Scientist: The target is the aromatic ring-opening dioxygenase LigA, or possibly one domain of it: MTVRAGEPFDLARSAAEVAALLTAPLPAAGPAVAEGDPDSGEWRATTGEGFRAVPLWESDDDGDDDPDEAEEAAEARLDALVAELDTRWGPHHRVAVHVALLLKEEGTPVPALFDALLAEDCYGDLSVWGPLPGPGDRWVGVSVGRSDGDAPLVMAAVVSDRPILAPPPPAWL

The starting binder is this nanobody: QLQLVESGGGLVQAGGSMRLSCAASRNVRYFILGWHRQAPGKQRELVAKIFEEYSNYADSVKGRFTISRDNTKNTVYLQMNSLKVEDTAVYYCAAYDVITKEEYWGQGTQVTVSS

Predicted starting complex, target first:
């Protein structure tokens, strides 16, 4: 559950929030810190060395909807956001976040940005733009996903002061 | 739920080629997809698997078999070339959801390679 629960999807606001990340202050060092309501566990943001991740939107907790239709609707909303950002920043490229899940299962360390996304069940592929102008070069990405059919879908945004690159898959793959 | 339906099996002469298809009932973008086979009297064995752009093969089929996927059709393929009598088996499509850790299996398709 994120601080976006109960809010409708808003394309213009989501695009503006992604754009605002380009100038967000990013720590030069230190551990990743998740911010949220400590009593409810609502996720607000995760900030770490050279990166920040935030929720843009969360699906309604409507248990009557077909899980596949909910995923389709969420992906259509992400596609609209991606299309808008493509007009601003040129074509994106995709980064497979869920590769990091396989690496963590075998005990292989993953970059902290991926660890932060996985901690919030944000397993969906990132659509990434960069380098973009900011305080130095910046890379931004957006995704949508969930842990299972009973969990809400979460659309997330990330910013990094370094390229966002998928790690190589596990050797056993 | 996810359903997997194999097709393309049948009878082929040794040295021949065959392509197996497996259609998934919904989006499998985040899945490890694969083919397994079971010959009479043997345990089921992995033949090939694909995850994103990465693929892996059993040593016995390397260079002869190719796994591929078409995400627009939610379909995974196994192109089998230079077939041997030893390739005779029931071939099963498998999907592993890396997020939920659930496994799904098709009902299998018979491949018979005659000498």
């Amino acid at each position: 559950m994120t601080v976006r629960a109960g809010e409708p999807f808003d394309l213009a606001r989501s695009a503006a929030e992604v754009a605002a990340l380009l100038t967000a202050p990013l720590p030069a060092a230190g551990p990743a810190v998740a911010e949220g309501d400590p009593d409810s566990g609502e996720w607000r943001a995760t900030t770490g060395e050279g990166f920040r991740a935030v929720p843009l939107w969360e699906s309604d907790d409507d248990g009557d909807d077909d899980p596949d239709e909910a995923e389709e609707a969420a992906e259509a909303r992400l596609d609209a956001l991606v299309a808008e950002l493509d007009t601003r920043w040129g074509p994106h490229h995709r980064v497979a976040v869920h590769v990091a899940l396989l690496l963590k299962e075998e005990g292989t360390p993953v970059p902290a940005l991926f660890d932060a996304l996985l901690a919030e069940d944000c397993y969906g592929d990132l659509s990434v733009w960069g380098p973009l102008p900011g305080p130095g070069d910046r890379w931004v990405g957006v995704s949508v996903g969930r842990s299972d059919g009973d969990a809400p879908l979460v659309m997330a945004a990330v910013v990094s002061d370094r390229p966002i690159l998928a790690p190589p898959p596990p050797a056993w793959l | 739920q996810l359903q997997l339906v194999e097709s393309g099996g049948g009878l082929v002469q040794a040295g021949g080629s065959m392509r197996l298809s497996c259609a998934a009932s919904r989006n499998v973008r985040y899945f490890i997809l694969g083919w397994h086979r079971q010959a009479p009297g043997k345990q089921r064995e992995l033949v090939a698997k694909i995850f994103e752009e990465y693929s892996n093969y059993a040593d016995s089929v390397k260079g002869r078999f190719t796994i591929s996927r078409d995400n627009t059709k939610n379909t995974v393929y196994l192109q089998m070339n230079s077939l041997k009598v030893e390739d005779t088996a029931v071939y099963y499509c498998a999907a592993y959801d890396v997020i939920t850790k659930e496994e799904y299996w098709g009902q299998g398709t018979q491949v018979t390679v005659s000498s």

Colleague: Every structure and binding outcome we discuss is a model's prediction rather than a measurement.

Scientist: Numbering sequentially along each chain, what does Arg29Gly/Glu52Phe do to the binder?

Colleague: Arg29, in CDR1, forms a salt bridge with target Glu75. Glu52, in CDR2, lies against target Ala96 and His98 and hydrogen-bonds to the histidine. This variant is far less likely to bind, by the model, which finds no reliable placement for it. Losing either polar interaction could be responsible. The starting design remains our template, the best so far.

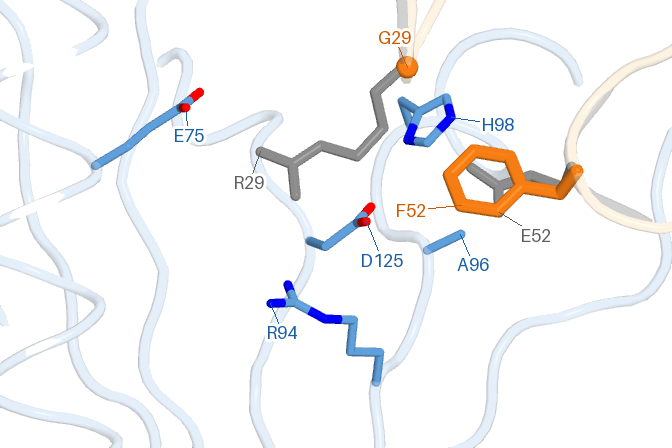
Arg29Gly/Glu52Phe is overlaid on the starting pose, with old side chains gray, new ones orange, and target residues, including Glu75, Ala96 and His98, blue. Only one of the repeated predictions is pictured each time, with dashes for its possible hydrogen bonds; only those that persist from model to model count as bonds in the text.

Scientist: What about Phe51Leu, in CDR2?

Colleague: Phe51 touches target His98, Val99, Leu102 and Leu173. The substitution is predicted to be very helpful, and this variant becomes the template. Leucine keeps only the Leu173 contact, while binder Tyr30 gains one with target Arg146. The aromatic ring may have been too bulky, with a smaller hydrophobic side chain letting the neighboring loops settle better.

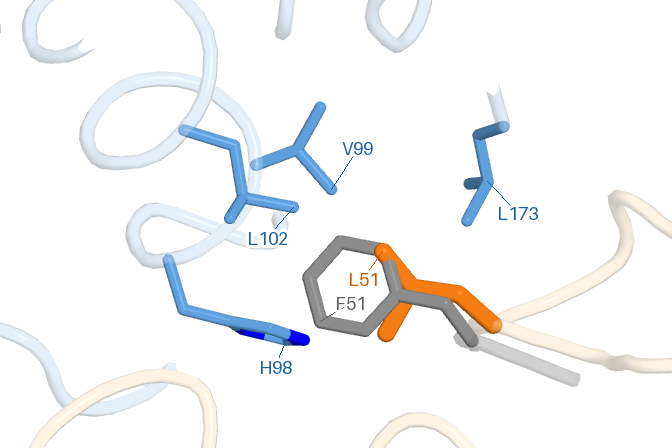
Phe51Leu is shown with target His98, Val99, Leu102 and Leu173.

Scientist: How does Leu51Phe/Ile99Gln compare with that?

Colleague: Leu51 rests on target Leu173, and Ile99, in CDR3, on target Tyr123 and Arg146. The pair is predicted to be very harmful, and no dependable complex emerges. It both restores the ring and makes a hydrophobic contact polar, so the cost of glutamine itself is unclear.

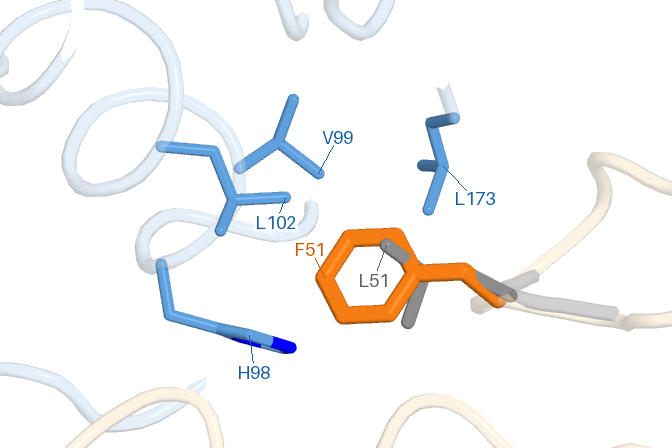
Leu51Phe appears beside target His98, Val99, Leu102 and Leu173.

Scientist: What happens with Ile32Val/Tyr54Trp?

Colleague: Ile32, in CDR1, contacts target Leu173, and Tyr54, in CDR2, contacts target Pro169. By the model, this variant is more likely to bind, so both substitutions join Leu51 in the template. Val32 only grazes target Trp172, but Trp54 spreads across target Val99, Pro168, Pro169 and Leu173. Binder Leu51 also reaches target Pro170, and binder Glu52 is no longer near the like charge of target Asp125. A broad indole plausibly suits this proline-rich stretch, though its contribution cannot be separated from the valine's.

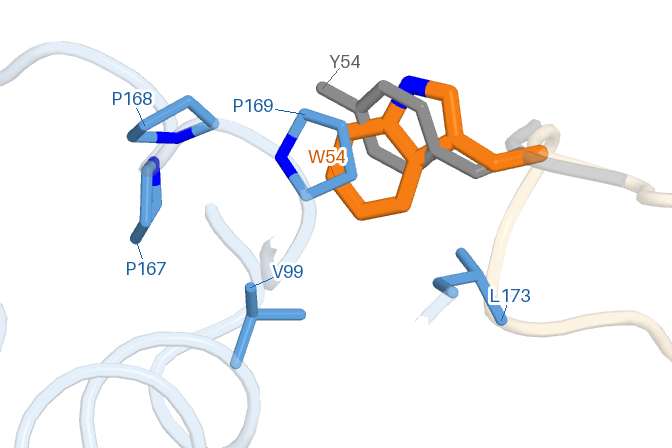
Tyr54Trp is drawn with target Val99, Pro167, Pro168, Pro169 and Leu173.

Scientist: Binder Ile99 leans on target Tyr123 and Arg146. What does Ile99Ala do?

Colleague: It is predicted to be harmful, so isoleucine stays. Alanine still reaches Tyr123 but not Arg146. Its lone methyl group probably buries too little surface against this part of the target.

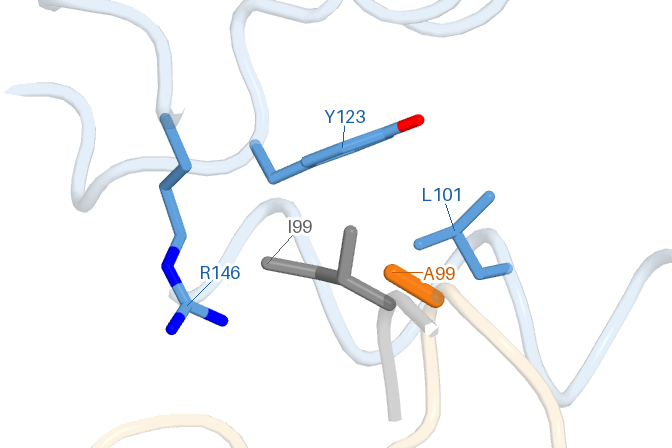
Ile99Ala is shown near target Leu101, Tyr123 and Arg146.

Scientist: And Asn56Ser/Asp97Thr?

Colleague: Asn56, in CDR2, touches target Leu173 and hydrogen-bonds to its backbone. Asp97, in CDR3, forms a salt bridge with target Arg146. The model makes this variant less likely to bind than the template. Ser56 hardly reaches Leu173, and Thr97 has no lasting contact. Binder Val98 shifts from target His98 to Leu101, and binder Ile99 loses Arg146. The salt bridge may help position CDR3, but either substitution could carry the cost.

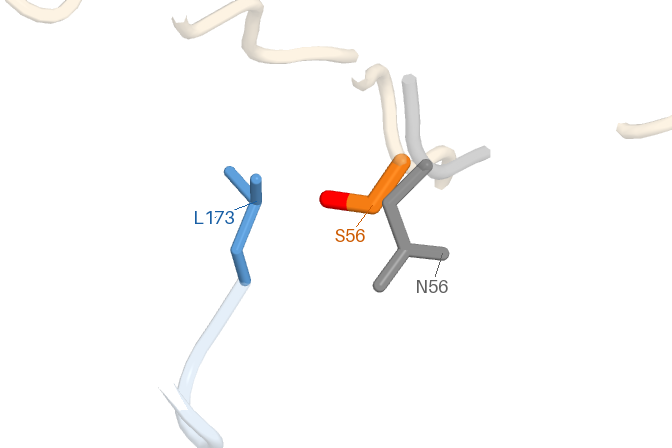
Asn56Ser is pictured beside target Leu173.

Scientist: What if Asn56Trp alone replaces that hydrogen-bonding side chain?

Colleague: That is predicted to be harmless, with no gain, so the template keeps asparagine. Tryptophan lies against target Leu173 without the backbone hydrogen bond. Either that bond matters little or the larger contact surface makes up for it.

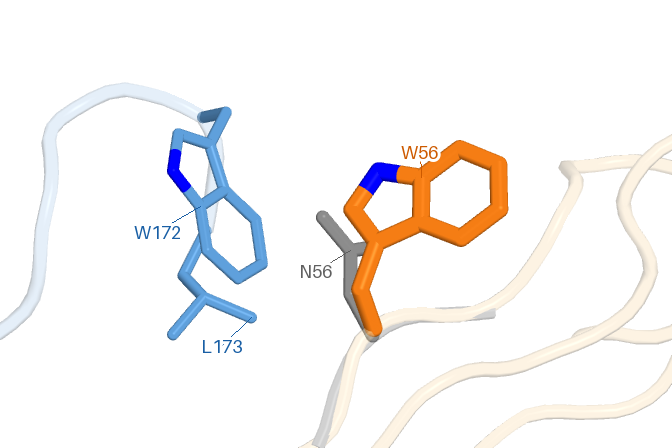
Asn56Trp appears with target Trp172 and Leu173.

Scientist: How does Arg29Phe/Tyr96Phe fare?

Colleague: In the current template, Arg29 pairs with target Asp125 but also sits near the positive charge of target Arg94. Tyr96, in CDR3, makes no consistent contact. The variant is about as likely to bind, by the model, and is not adopted. Phe29 brushes target His98, and Phe96 remains unengaged. Binder Tyr30 and Ile99 lose target Arg146, while binder Glu52 approaches target Asp125. Removing the arginine's attraction and repulsion together may roughly cancel out.

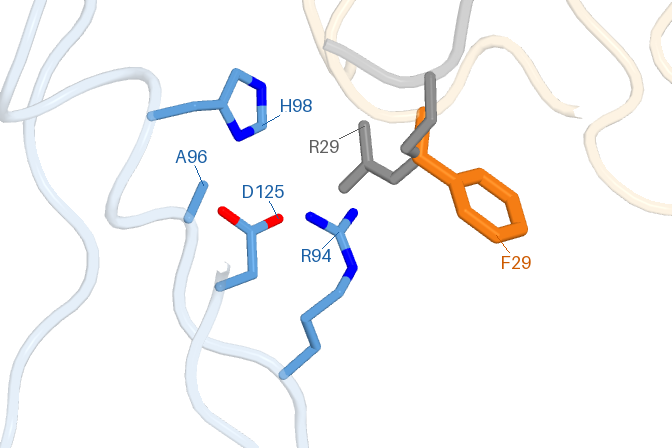
Arg29Phe is drawn among target Arg94, Ala96, His98 and Asp125.

Scientist: What is the prediction for Tyr30His/Val98Tyr?

Colleague: Tyr30, in CDR1, lies along target His98, Gly124, Asp125 and Arg146, with a hydrogen bond to the Asp125 backbone. Val98, in CDR3, sits against target His98 and Leu102. Together the substitutions are predicted to be very harmful, and the binder's position becomes uncertain. Tyrosine might be too large for the valine's space, though the histidine could also contribute.

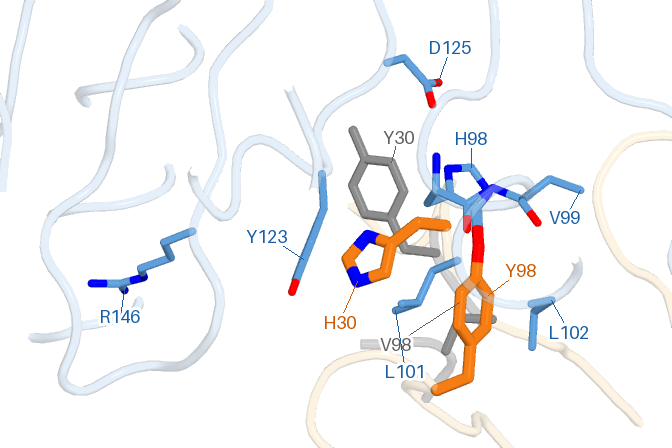
Tyr30His/Val98Tyr is shown with target residues including His98, Leu102, Asp125 and Arg146.

Scientist: Lys101, in CDR3, forms a salt bridge with target Glu105. What about Lys101Tyr?

Colleague: The variant is less likely to bind, by the model. Tyrosine touches Glu105 and hydrogen-bonds to it, but a neutral hydroxyl apparently cannot replace a positive charge facing that carboxylate.

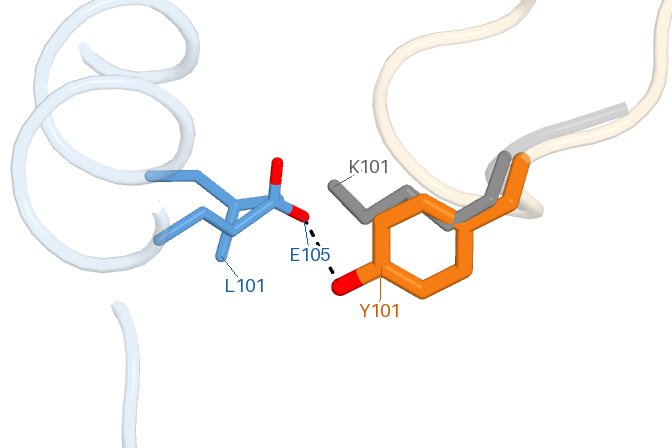
Lys101Tyr appears near target Leu101 and Glu105.

Scientist: Binder Tyr30 spans target His98, Gly124, Asp125 and Arg146. What does Tyr30Ser do on its own?

Colleague: It is predicted to be harmless, though the template stays as it is. Serine retains only the His98 contact. Binder Arg29 loses its salt bridge to target Asp125, binder Glu52 moves near that aspartate, and binder Ile99 trades target Arg146 for Ser147. The contacts do not explain why so much can be lost without cost, a reminder that a well-connected residue can be dispensable.

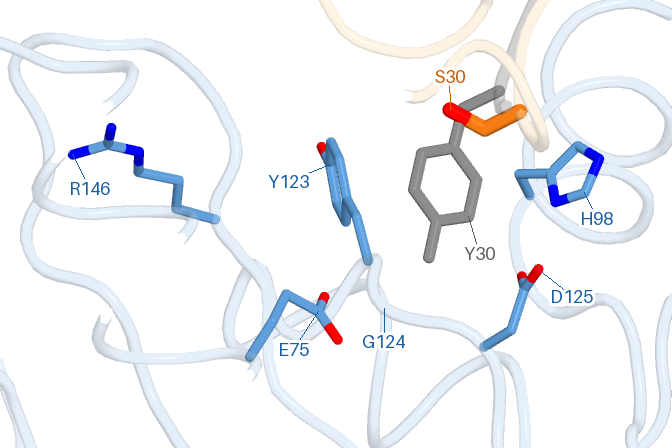
Tyr30Ser is pictured with target residues including His98, Gly124, Asp125 and Arg146.

Scientist: And Glu52Asn, where the glutamate touches target Ala96 and hydrogen-bonds to target His98?

Colleague: That substitution is predicted to be harmful. Asparagine only skims target Ala96, His98 and Val99, and the hydrogen bond is gone. Being shorter and uncharged, it probably cannot engage the histidine as glutamate does.

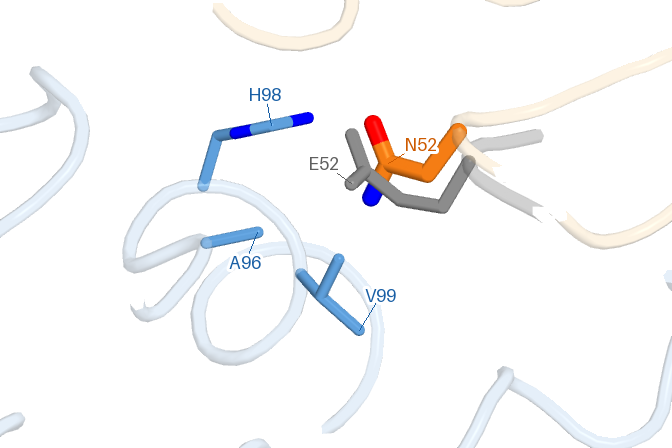
Glu52Asn is shown beside target Ala96, His98 and Val99.

Scientist: What comes of Asn56Ile/Ile99Asp?

Colleague: In the template, Asn56 bonds to the backbone of target Leu173, and Ile99 meets target Tyr123 and Arg146. By the model, this variant is far less likely to bind, and it has no trustworthy pose. Since binder position 56 accepts tryptophan while position 99 suffers with alanine, I suspect the charge introduced at a hydrophobic contact. The paired change cannot establish that.

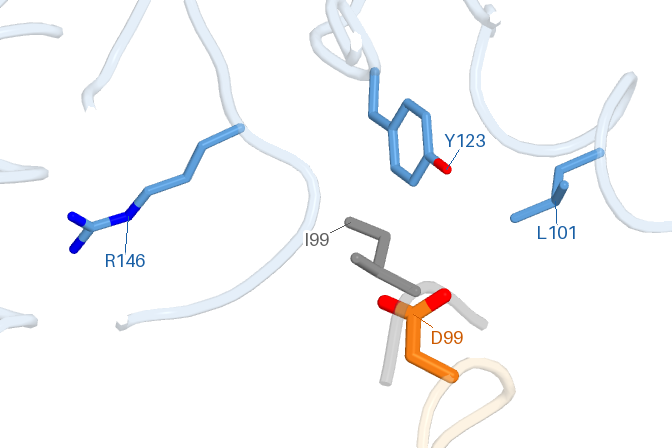
Ile99Asp is drawn with target Leu101, Tyr123 and Arg146.

Scientist: Binder Val98 contacts target His98 and Leu102. How does Val98Asn turn out?

Colleague: It leaves the nanobody less likely to bind, according to the model. Asparagine keeps Leu102 but loses His98, and binder Glu52 ends up near target Asp125. An amide gives up favorable interactions with water when buried, so it is probably a poor match for this largely nonpolar spot on the target helix.

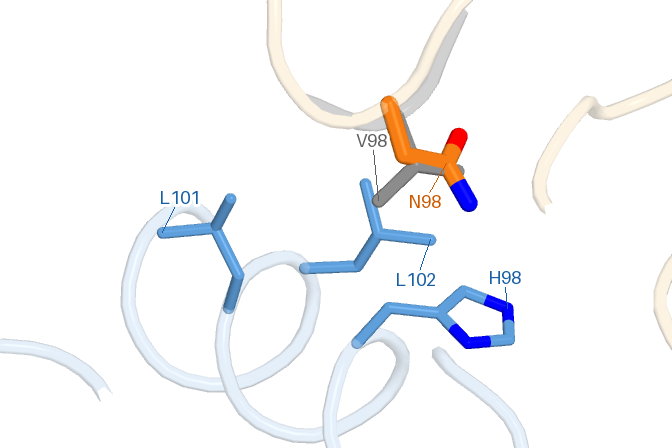
Val98Asn appears with target His98, Leu101 and Leu102.

Scientist: What about Leu51Phe alone, now that the template carries Val32 and Trp54?

Colleague: Here Leu51 nestles against target Leu102, Pro170 and Leu173. The reversal is predicted to be very harmful. Phenylalanine touches target His98, Val99, Leu102 and Leu173 but not Pro170. Binder Glu52 approaches target Asp125, and binder Ile99 picks up target Leu101. Leucine is thus favored in both backgrounds, which suggests that the ring wedges against the helix and disturbs the wider fit despite its extra contacts.

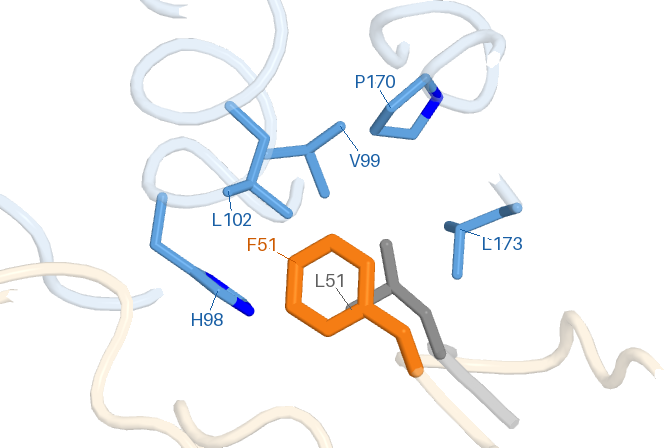
Leu51Phe is shown among target His98, Val99, Leu102, Pro170 and Leu173.

Scientist: And Trp54Tyr/Ile99Pro?

Colleague: Trp54 covers target Val99, Pro168, Pro169 and Leu173, while Ile99 lies on target Tyr123 and Arg146. The model finds this variant far less likely to bind and cannot place it with confidence. Tyrosine offers less surface, and proline may distort the CDR3 backbone. Either or both could account for the drop.

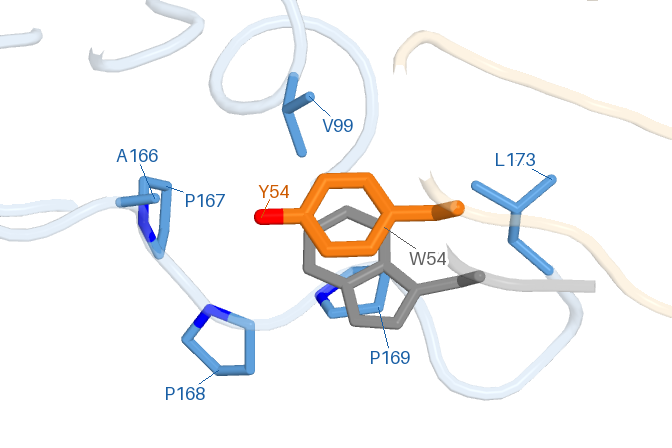
Trp54Tyr is pictured with target residues including Val99, Pro168, Pro169 and Leu173.

Scientist: What does Tyr30Ala/Asn56Asp do?

Colleague: Both original residues hydrogen-bond to the target backbone, Tyr30 at Asp125 and Asn56 at Leu173. The pair is predicted to be harmless, without improving on the template. Ala30 touches only target His98, and Asp56 has no stable contact. Binder Arg29 leaves target Asp125 and rests against Arg94, while binder Glu52 nears that aspartate. Binder Trp54 gains target Pro170, and binder Ile99 loses target Arg146. Neither backbone hydrogen bond seems essential, in keeping with the single substitutions at these positions.

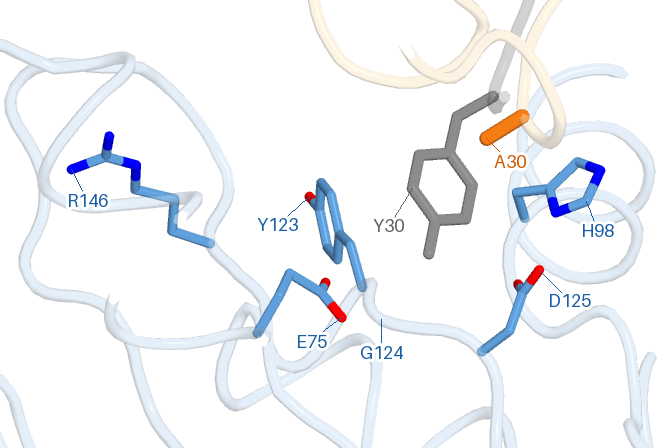
Tyr30Ala is drawn with target residues including His98, Gly124, Asp125 and Arg146.

Scientist: Which design is best overall?

Colleague: The template carrying Ile32Val/Phe51Leu/Tyr54Trp. By the model, it is far more likely to bind than the starting design, and its interface is confidently predicted. Its sequence is: QLQLVESGGGLVQAGGSMRLSCAASRNVRYFVLGWHRQAPGKQRELVAKILEEWSNYADSVKGRFTISRDNTKNTVYLQMNSLKVEDTAVYYCAAYDVITKEEYWGQGTQVTVSS

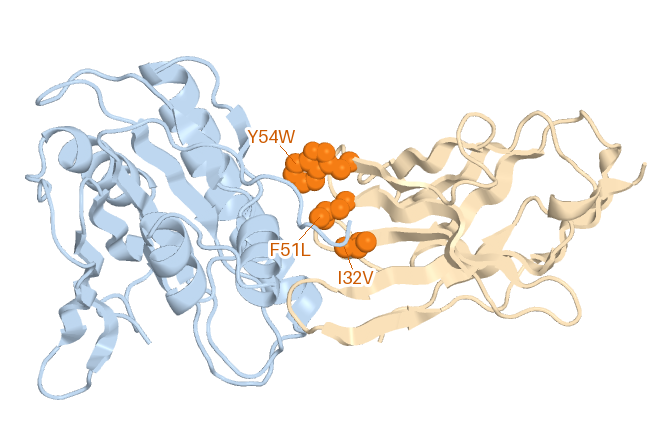
The whole final complex has the target in pale blue and the binder in pale orange, with the Ile32Val/Phe51Leu/Tyr54Trp side chains as orange spheres.

Scientist: So what does this target want from a binder?

Colleague: The predictions favor well-sized hydrophobic side chains against the target helix bearing His98 and Leu102 and the proline-rich tail ending at Leu173. The clearest preference is leucine over phenylalanine at binder position 51. Tryptophan at 54 appears to suit the prolines, although its benefit is seen only together with valine at 32. In CDR3, the favored residues are valine at 98, against the helix, and isoleucine at 99, against target Tyr123.

Around those contacts, the predictions favor charged side chains with matching partners: binder Glu52 with target His98, binder Lys101 with target Glu105 and, less certainly, binder Asp97 with target Arg146. Binder positions 29, 30, 56 and 96 tolerate at least some change, so a modelled contact alone does not make a residue necessary.

The changes to avoid in the binder are phenylalanine at 51, a polar amide at 98, trimming 99 to alanine, and the neutral replacements seen at 52 and 101. Tyrosine at 98 and glutamine, aspartate or proline at 99 also look risky, though each appears only alongside another substitution.